# A nanobody interface with a fibronectin type III domain protein

The target is a fibronectin type III domain-containing protein from Flavobacteriaceae.

Target sequence: MRKLFYFMLVGLMLNCSSSNDDDNNSDNNTPIDEETCQTPQALSASVSSNLVTISWYDGNGSDLFNIEYGPLGFTLGNGTTINSSETYKDLIGLPSETTYDFYVRANCGGTETSEWAGPHSFVTD

Starting nanobody, numbered sequentially: QVQLVETGGGLVQPGGSLRLSCTASGFTFSANFMTWYRQAPGKQRELVAVIGPNSDFINYTDSVRGRFTISRDNTKNMVYLQMNSLKPEDTAVYYCNVNSRKSWGQGTQVTVSS

Computed backbone of the complex, before any changes:
């Protein structure tokens, strides 16, 4: 199953019109509407022995992420909270053969955060 | 420190193929999404392909879908881009990157002569 994936690359040039542009209108062109704090995407988990590495794609270039994880079906706000400065986090020592959910959001500077992505489920070894 | 070294570029005729390689170091490769970008002269750098740590998430920009294939080898800390059915508009410097971070390698030039 392929996930739809949105890239925040230049889709269309908001062109500064060239030759006989009205400078008033050319300079009044709004930028393409871009999200400044995108929600993490493509949440994933890799499980090997007692090590779980959770990971996600970040289109913002953020260096701070909030993570919350807990048993399958836990309510966001009631789980274990941790942070990461990377787009992954190692979870060590979780009970074996147990299903967990995790959520993650990006911090984009100041008080700006993305929406929470998740839940994404994984099963420990 | 993050190091990214792209190789495999060259001059090729339209319809030809090239395979790009990226050797990565200075970070936990097996935990990261890896990406290919390209930048043609006078244009902004654009995302080409992305691959997740487990190779279970793969996506492409529409202009290369069906022609390019991204892959990775976590045992060698390498990511690849197989480029088939190359077109003149694929001419660019190609860069690999770790999850859209701002550390860039030198890139590798791909030139598709018409």
């Amino acid at each position: 199953m392929r996930k739809l994936f949105y890239f925040m690359l230049v889709g269309l040039m908001l062109n500064c019109s060239s030759s006989n542009d009205d400078d008033n209108n050319s300079d009044n062109n709004t930028p393409i509407d871009e999200e400044t704090c995108q929600t993490p995407q493509a949440l994933s988990a890799s499980v090997s022995s007692n090590l779980v590495t959770i990971s996600w794609y970040d289109g913002n270039g953020s260096d701070l992420f909030n993570i919350e994880y807990g048993p399958l079906g836990f309510t966001l706000g009631n789980g274990t909270t941790i942070n990461s400065s990377e787009t992954y986090k190692d979870l060590i020592g979780l009970p074996s053969e147990t299903t967990y959910d995790f959520y993650v959001r990006a911090n984009c500077g100041g008080t700006e955060t993305s929406e929470w992505a998740g839940p994404h489920s994984f099963v420990t070894d | 420190q993050v190091q990214l070294v792209e190789t495999g570029g060259g001059l090729v005729q339209p319809g030809g193929s090239l395979r790009l390689s990226c050797t990565a170091s200075g970070f936990t490769f097996s935990a990261n999404f890896m990406t290919w970008y390209r930048q043609a002269p006078g244009k902004q750098r654009e995302l080409v392909a992305v691959i997740g740590p487990n190779s279970d998430f793969i996506n492409y920009t529409d202009s290369v879908r069906g022609r390019f294939t991204i892959s990775r080898d976590n045992t060698k800390n390498m990511v690849y881009l197989q480029m088939n059915s190359l077109k003149p508009e694929d001419t660019a410097v190609y860069y690999c990157n770790v999850n859209s971070r701002k550390s860039w390698g030198q890139g590798t030039q791909v030139t598709v002569s018409s």

Every structure here, and every gain, loss or unchanged result, is computed rather than measured.

## The CDR loops and the target's strands

The first trial is A31P, at a CDR1 alanine that rests against target Y88. It is predicted to improve binding and becomes the current lead. Proline keeps the Y88 contact while the pose shifts, so the benefit may come from its ring restraining the loop in a useful shape.

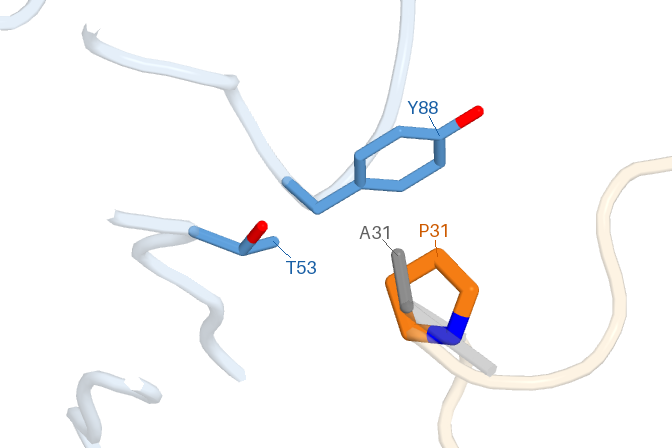
A31P beside target T53 and Y88, with the old side chain gray, the new one orange and target residues blue. In every panel, a dashed line is a polar contact in that particular model; some don't hold up in repeat predictions, and the text doesn't count them.

Next comes F57T+S100D. Binder F57, in CDR2, lies against target A42, while S100, in CDR3, grazes target D58 and G61. The pair ranks lower and is dropped. Threonine still meets A42, aspartate skims target D58 and G59, and binder T28 gains contact with Y88. Lost aromatic surface or repulsion between the aspartates could be responsible.

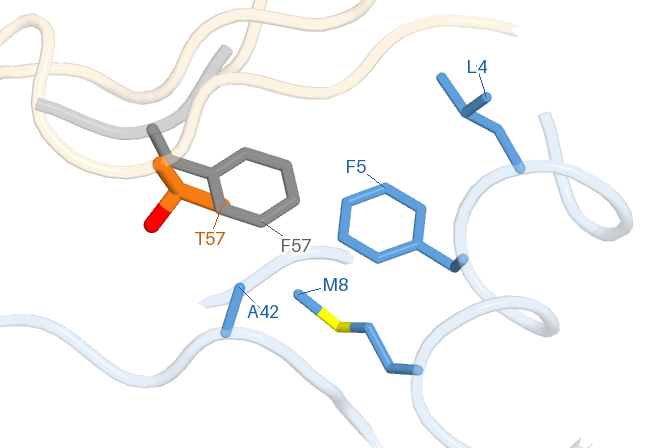
F57T with target L4, F5, M8 and A42.

N54L+S100N changes the same serine along with CDR2 residue N54, which in the current lead only brushes target S46. This is a better predicted binder, and both mutations carry forward. Leucine settles against S46, and N100 hydrogen-bonds to the backbone of target G59. Each turns a marginal contact into a definite one, so either could explain the gain.

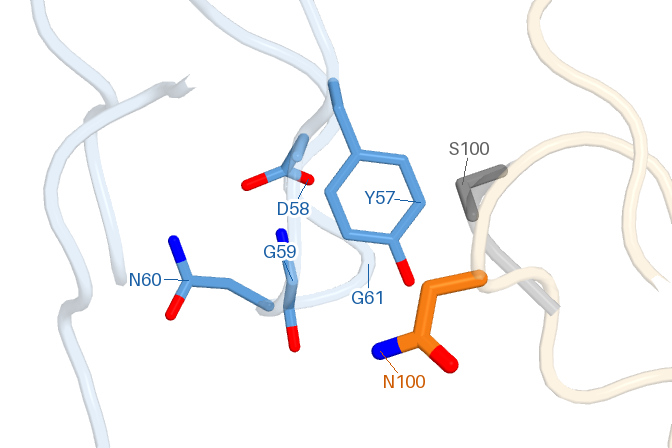
S100N beside the target loop from Y57 to G61.

N32H replaces a CDR1 asparagine that hydrogen-bonds to target T87 and leans on Y88. Predicted binding is essentially unchanged, and asparagine stays. Histidine keeps the Y88 contact without the hydrogen bond, while binder F57 picks up target F7. The loss and the gain may offset each other.

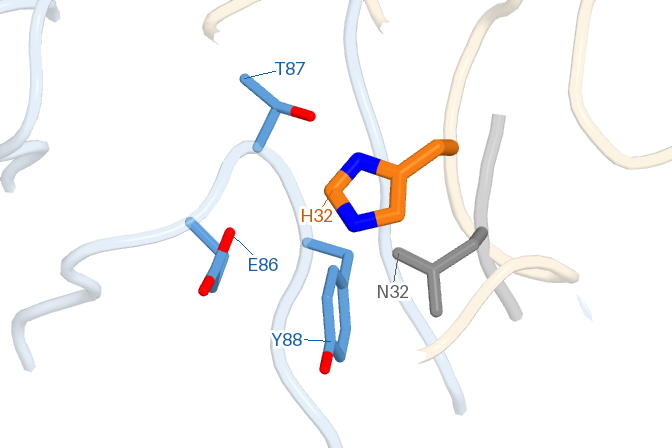
N32H with target E86, T87 and Y88.

F57I alters the binder phenylalanine over target A42, this time alone. It is predicted to impair binding and is not kept. Isoleucine still reaches A42, but binder L54 leaves target S46, and binder N99 loses its hydrogen bond to the D58 backbone. A flat ring may support the wider pose better than a β-branched side chain.

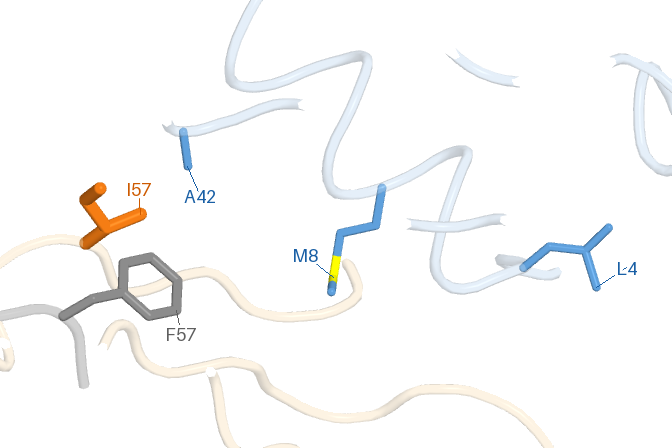
F57I with target L4, M8 and A42.

## The margins of the interface

K102G removes a CDR3 side chain with no lasting target contact. The variant ranks about level with the current lead and is set aside. Binder N100 gains packing and a hydrogen bond with target Y57, and bonds to the D58 backbone as N99 lets go of it. This looks like a redistribution of contacts with little net benefit.

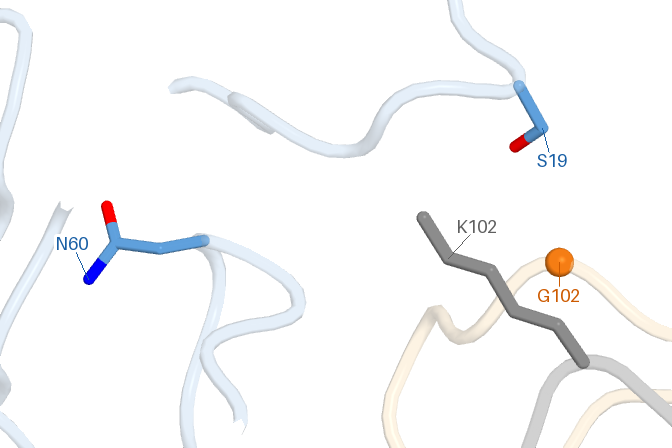
K102G with target S19 and N60.

T35V swaps a hydroxyl for a methyl at a CDR1 position that just reaches target Y57. The predicted effect is neutral, so threonine remains. Valine makes no consistent contact, which suggests that the original touch contributes little.

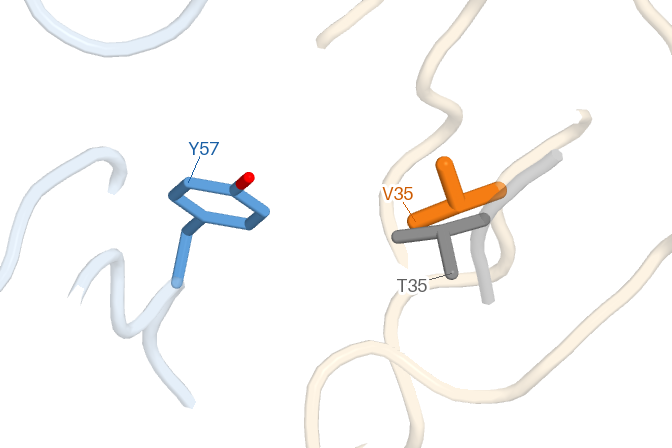
T35V near target Y57.

## CDR1 and the surface around target Y88

N32Y returns to the binder asparagine that bonds to target T87 and sits against Y88. It ranks higher and becomes the current lead. Tyrosine keeps the Y88 contact and hydrogen-bonds to target E86. In the adjusted pose, the backbone of binder P31 bonds to target S55, and binder N100 to target D58. Tyrosine probably combines ring packing with a polar reach that histidine lacks.

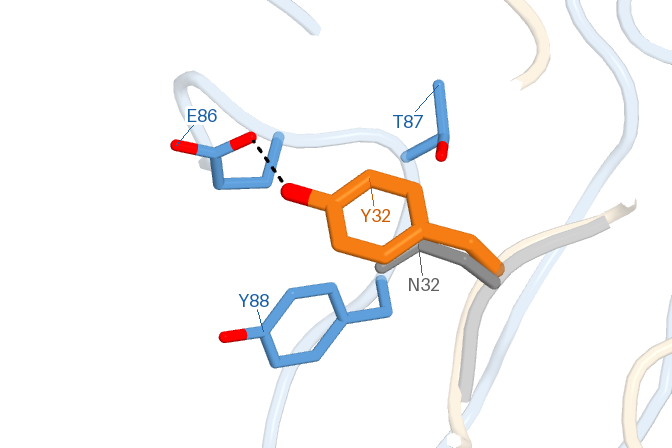
N32Y with target E86, T87 and Y88, the old binder superimposed on the new pose.

P31K puts lysine in place of the proline that now engages target S55 and Y88. The result is a much poorer predicted binder, so proline stays. Lysine touches target T53 and Y88 and forms a salt bridge with D90, but binder N100 loses its D58 and S62 hydrogen bonds and its G61 contact. The new ion pair apparently cannot pay for a looser CDR1 and a disturbed CDR3.

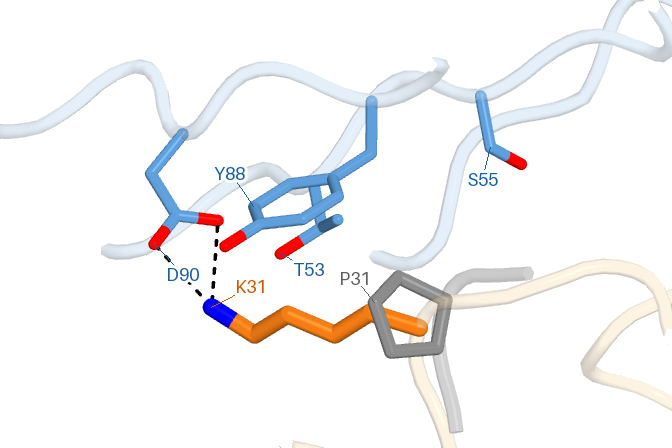
P31K with target T53, S55, Y88 and D90.

P31K+F57Y repeats that proline replacement and adds a hydroxyl to binder F57, which now contacts target M13 and A42. It ranks far below the current lead. Lysine makes the same contacts, binder Y57 keeps only A42, and Y32 gains packing against target E86, while N100 again loses its D58 bond and G61 contact. Given the previous trial, lysine is probably enough to explain the drop.

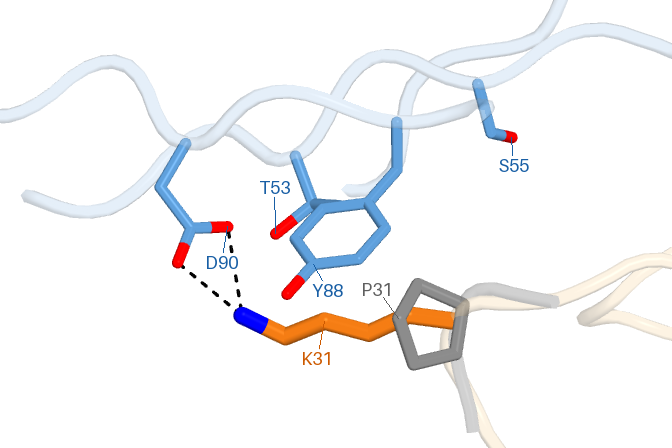
P31K in the double mutant, with target T53, S55, Y88 and D90.

## Target E86 and the D58 loop

In Y32P+N99D, the outgoing tyrosine engages target E86 and Y88, while N99 lies against target Y57 and D58 and bonds to the D58 backbone. The pair is predicted to impair binding severely and is discarded. No reliable pose emerges, so contacts cannot explain the result. Proline might distort CDR1, or the new aspartate might repel D58.

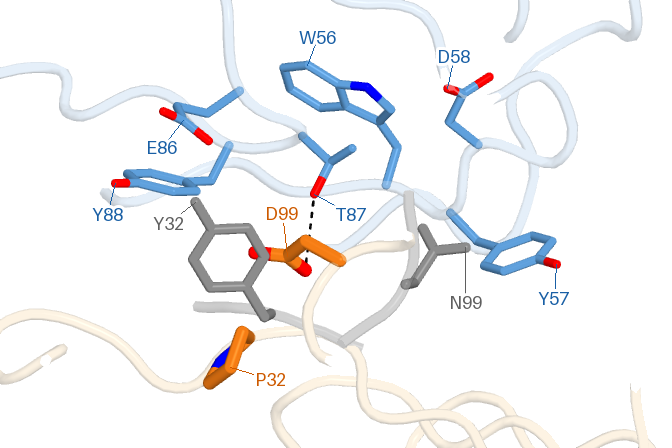
Y32P+N99D with target W56 to D58 and E86 to Y88.

Y32W+N100Y enlarges that same tyrosine together with binder N100, which nestles among target D58, G61 and T87 and hydrogen-bonds to D58 and the S62 backbone. The variant ranks far lower and is dropped. Its placement on the target is uncertain. Crowding is plausible at either site, but the two effects cannot be separated here.

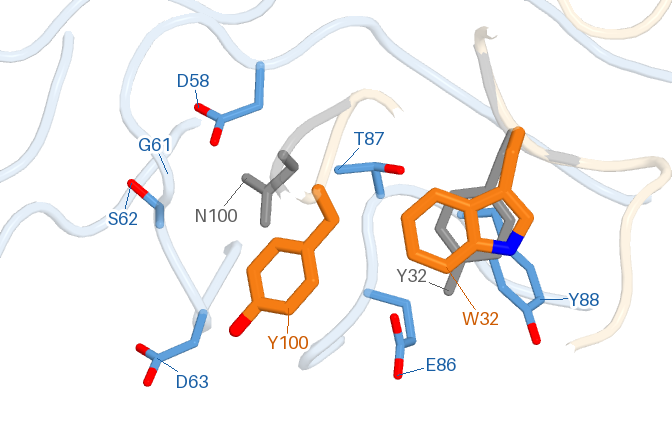
Y32W+N100Y laid onto the earlier design's pose, with target D58, G61, S62, E86 and Y88.

Y32K+L54S replaces the tyrosine at target E86 and Y88 and the leucine against target S46. Predicted binding is greatly impaired, and neither mutation is kept. Lysine salt-bridges to E86 and still meets Y88, but serine finds no steady partner. Although binder R101 gains a bond to the target G59 backbone, P31 and F33 lose their S55 contacts and N100 its D58 bond. Charge pairing seems a poor substitute for the original fit, though either mutation could be at fault.

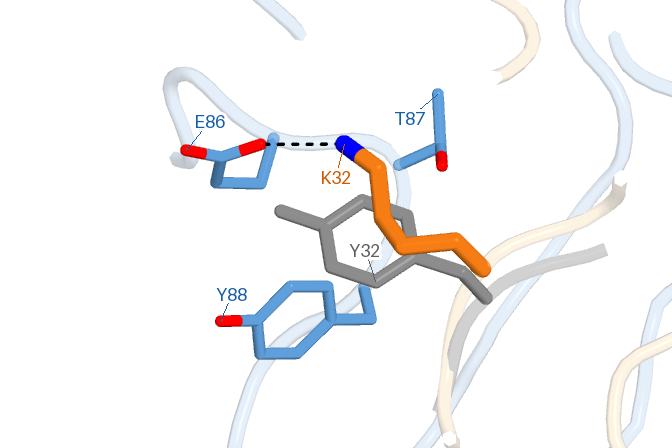
Y32K with target E86, T87 and Y88.

L54V+N100A shortens both the leucine on target S46 and the asparagine bonded into the D58 loop. This is a poorer predicted binder, and the current lead stands. Valine only grazes target S44 and S46, and alanine has no stable contact. Binder N99 now bonds to target Y57, while R101 pairs with D58 and bonds to the S62 backbone, perhaps compensating in part.

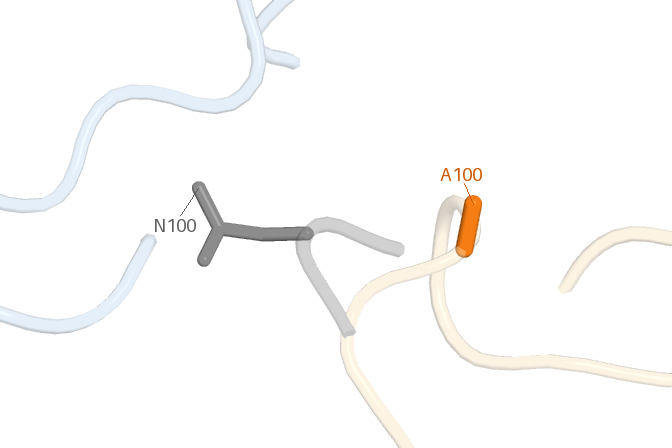
N100A, with the old binder overlaid on the new pose and no target residue near enough to draw.

## CDR2 and the flanking contacts

P53L replaces a CDR2 proline that makes only glancing contact with target S55. It ranks far lower, and proline is retained. There is no dependable pose to interpret. With so little direct contact to lose, I suspect that proline shapes the CDR2 turn, or that leucine has no room.

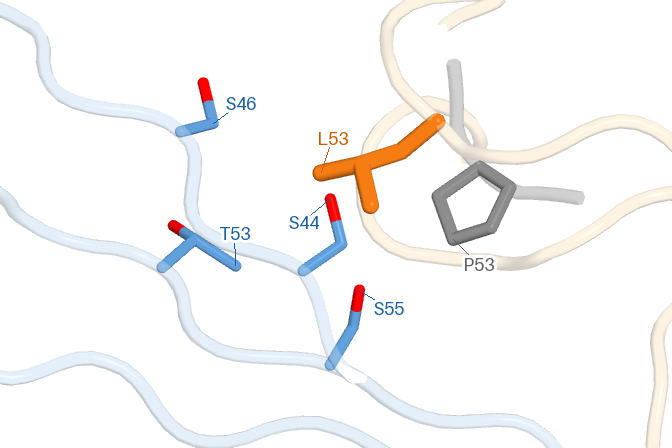
P53L with target S44, S46, T53 and S55.

F57Y+R101K makes two conservative changes. Binder F57 contacts target M13 and A42, while R101, which pairs with target E86 in the starting design, has no steady partner in the current lead. The combination is predicted to improve binding and is carried forward. Tyrosine holds A42, and lysine restores a salt bridge to E86. That bridge is an appealing explanation, but neither mutation is tested alone.

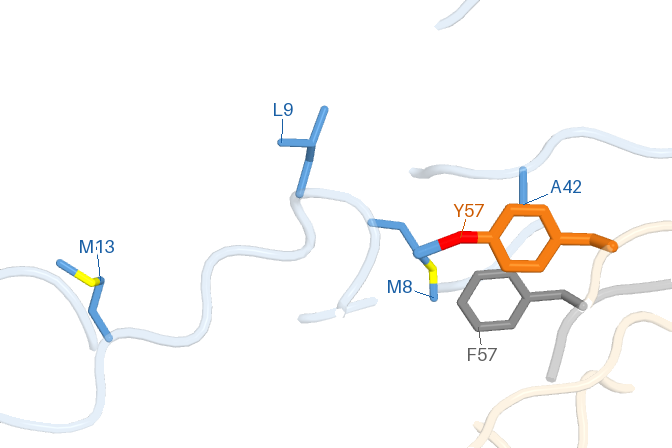
F57Y with target M8, L9, M13 and A42.

T28F+N59F introduces rings at binder T28, which lightly touches target Y88, and N59, which has no persistent contact. It ranks about the same and is not adopted. F28 still only brushes Y88, while F59 meets target V10. Extra hydrophobic surface at these edges appears to offer little.

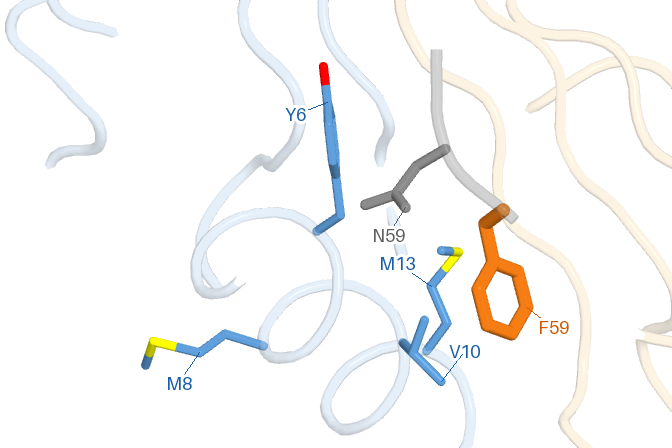
N59F with target Y6, M8, V10 and M13.

## The contacts around target Y57 and D58

N100Y, now alone, replaces the asparagine that bonds to target D58 and S62 and fits against G61 and T87. It is a far poorer predicted binder and is rejected. Tyrosine merely skims target F5, D58 and G61, and binder N99 loses its packing against D58. The ring is probably too large to reproduce the amide's close polar fit.

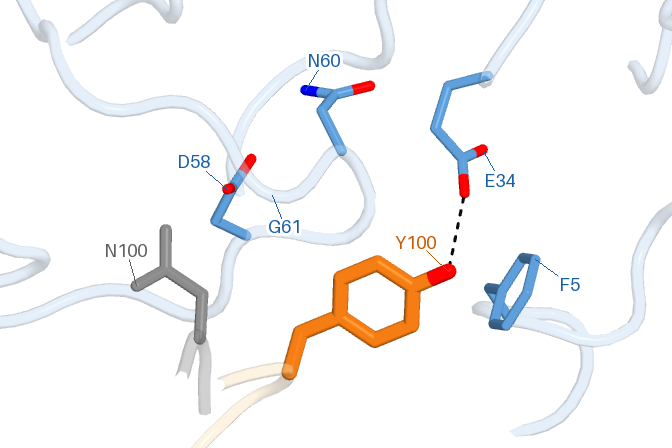
N100Y with target F5, D58, N60 and G61, the old binder superimposed on the new pose.

F33L+N99V changes the CDR1 ring that spans target A42, S55, W56 and Y57, and the asparagine that contacts target Y57 and bonds to the D58 backbone. It ranks far lower and is not kept. The complex cannot be modelled with confidence. Leucine lacks the broad aromatic face and valine the hydrogen-bonding amide, and either loss could matter.

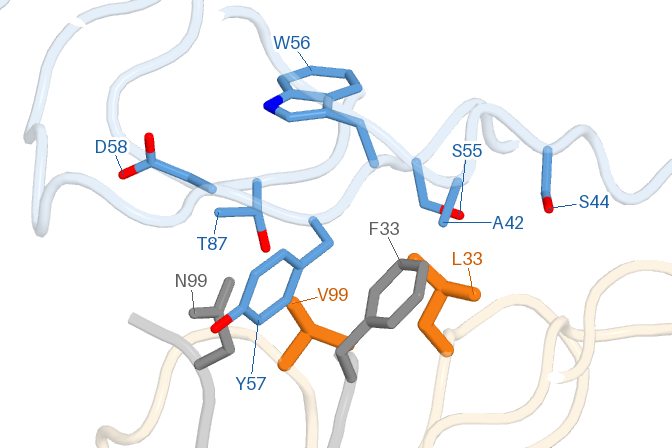
F33L+N99V with target A42, S55, W56, Y57 and D58.

## The interface as a whole

The best design carries A31P+N32Y+N54L+F57Y+S100N+R101K. It ranks far above the starting nanobody, and its interface is predicted with confidence.

Final sequence: QVQLVETGGGLVQPGGSLRLSCTASGFTFSPYFMTWYRQAPGKQRELVAVIGPLSDYINYTDSVRGRFTISRDNTKNMVYLQMNSLKPEDTAVYYCNVNNKKSWGQGTQVTVSS

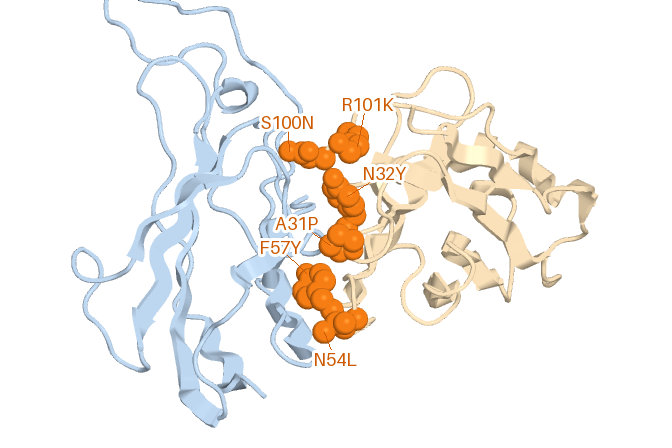
The final complex, with the target pale blue, the binder pale orange and side chains that differ from the start as orange spheres.

The predictions favor a binder that lays rings against the target's strands and offers compact polar groups to its D58 loop. In CDR1, that means proline at 31 and tyrosine at 32 against target Y88, with hydrogen bonds to S55 and E86. Binder F33 covers target A42 and S55 to Y57, with V50 also meeting target Y57.

In CDR2, they favor proline at 53, leucine at 54 against target S46 and an aromatic ring at 57 over A42, while binder D56 bonds to target S44. In CDR3, asparagines at 99 and 100 grip the D58 loop, and lysine at 101 pairs with E86. The support for binder positions 33, 54, 99 and 101 comes only from contacts and paired mutations, so it is less certain.

The predictions argue against lysine at 31, leucine at 53, β-branched residues at 57 and a bulky ring at 100. Added hydrophobic surface at the margins brings no evident gain, and a new salt bridge is not expected to help binding if it unsettles the CDR1 and CDR3 contacts.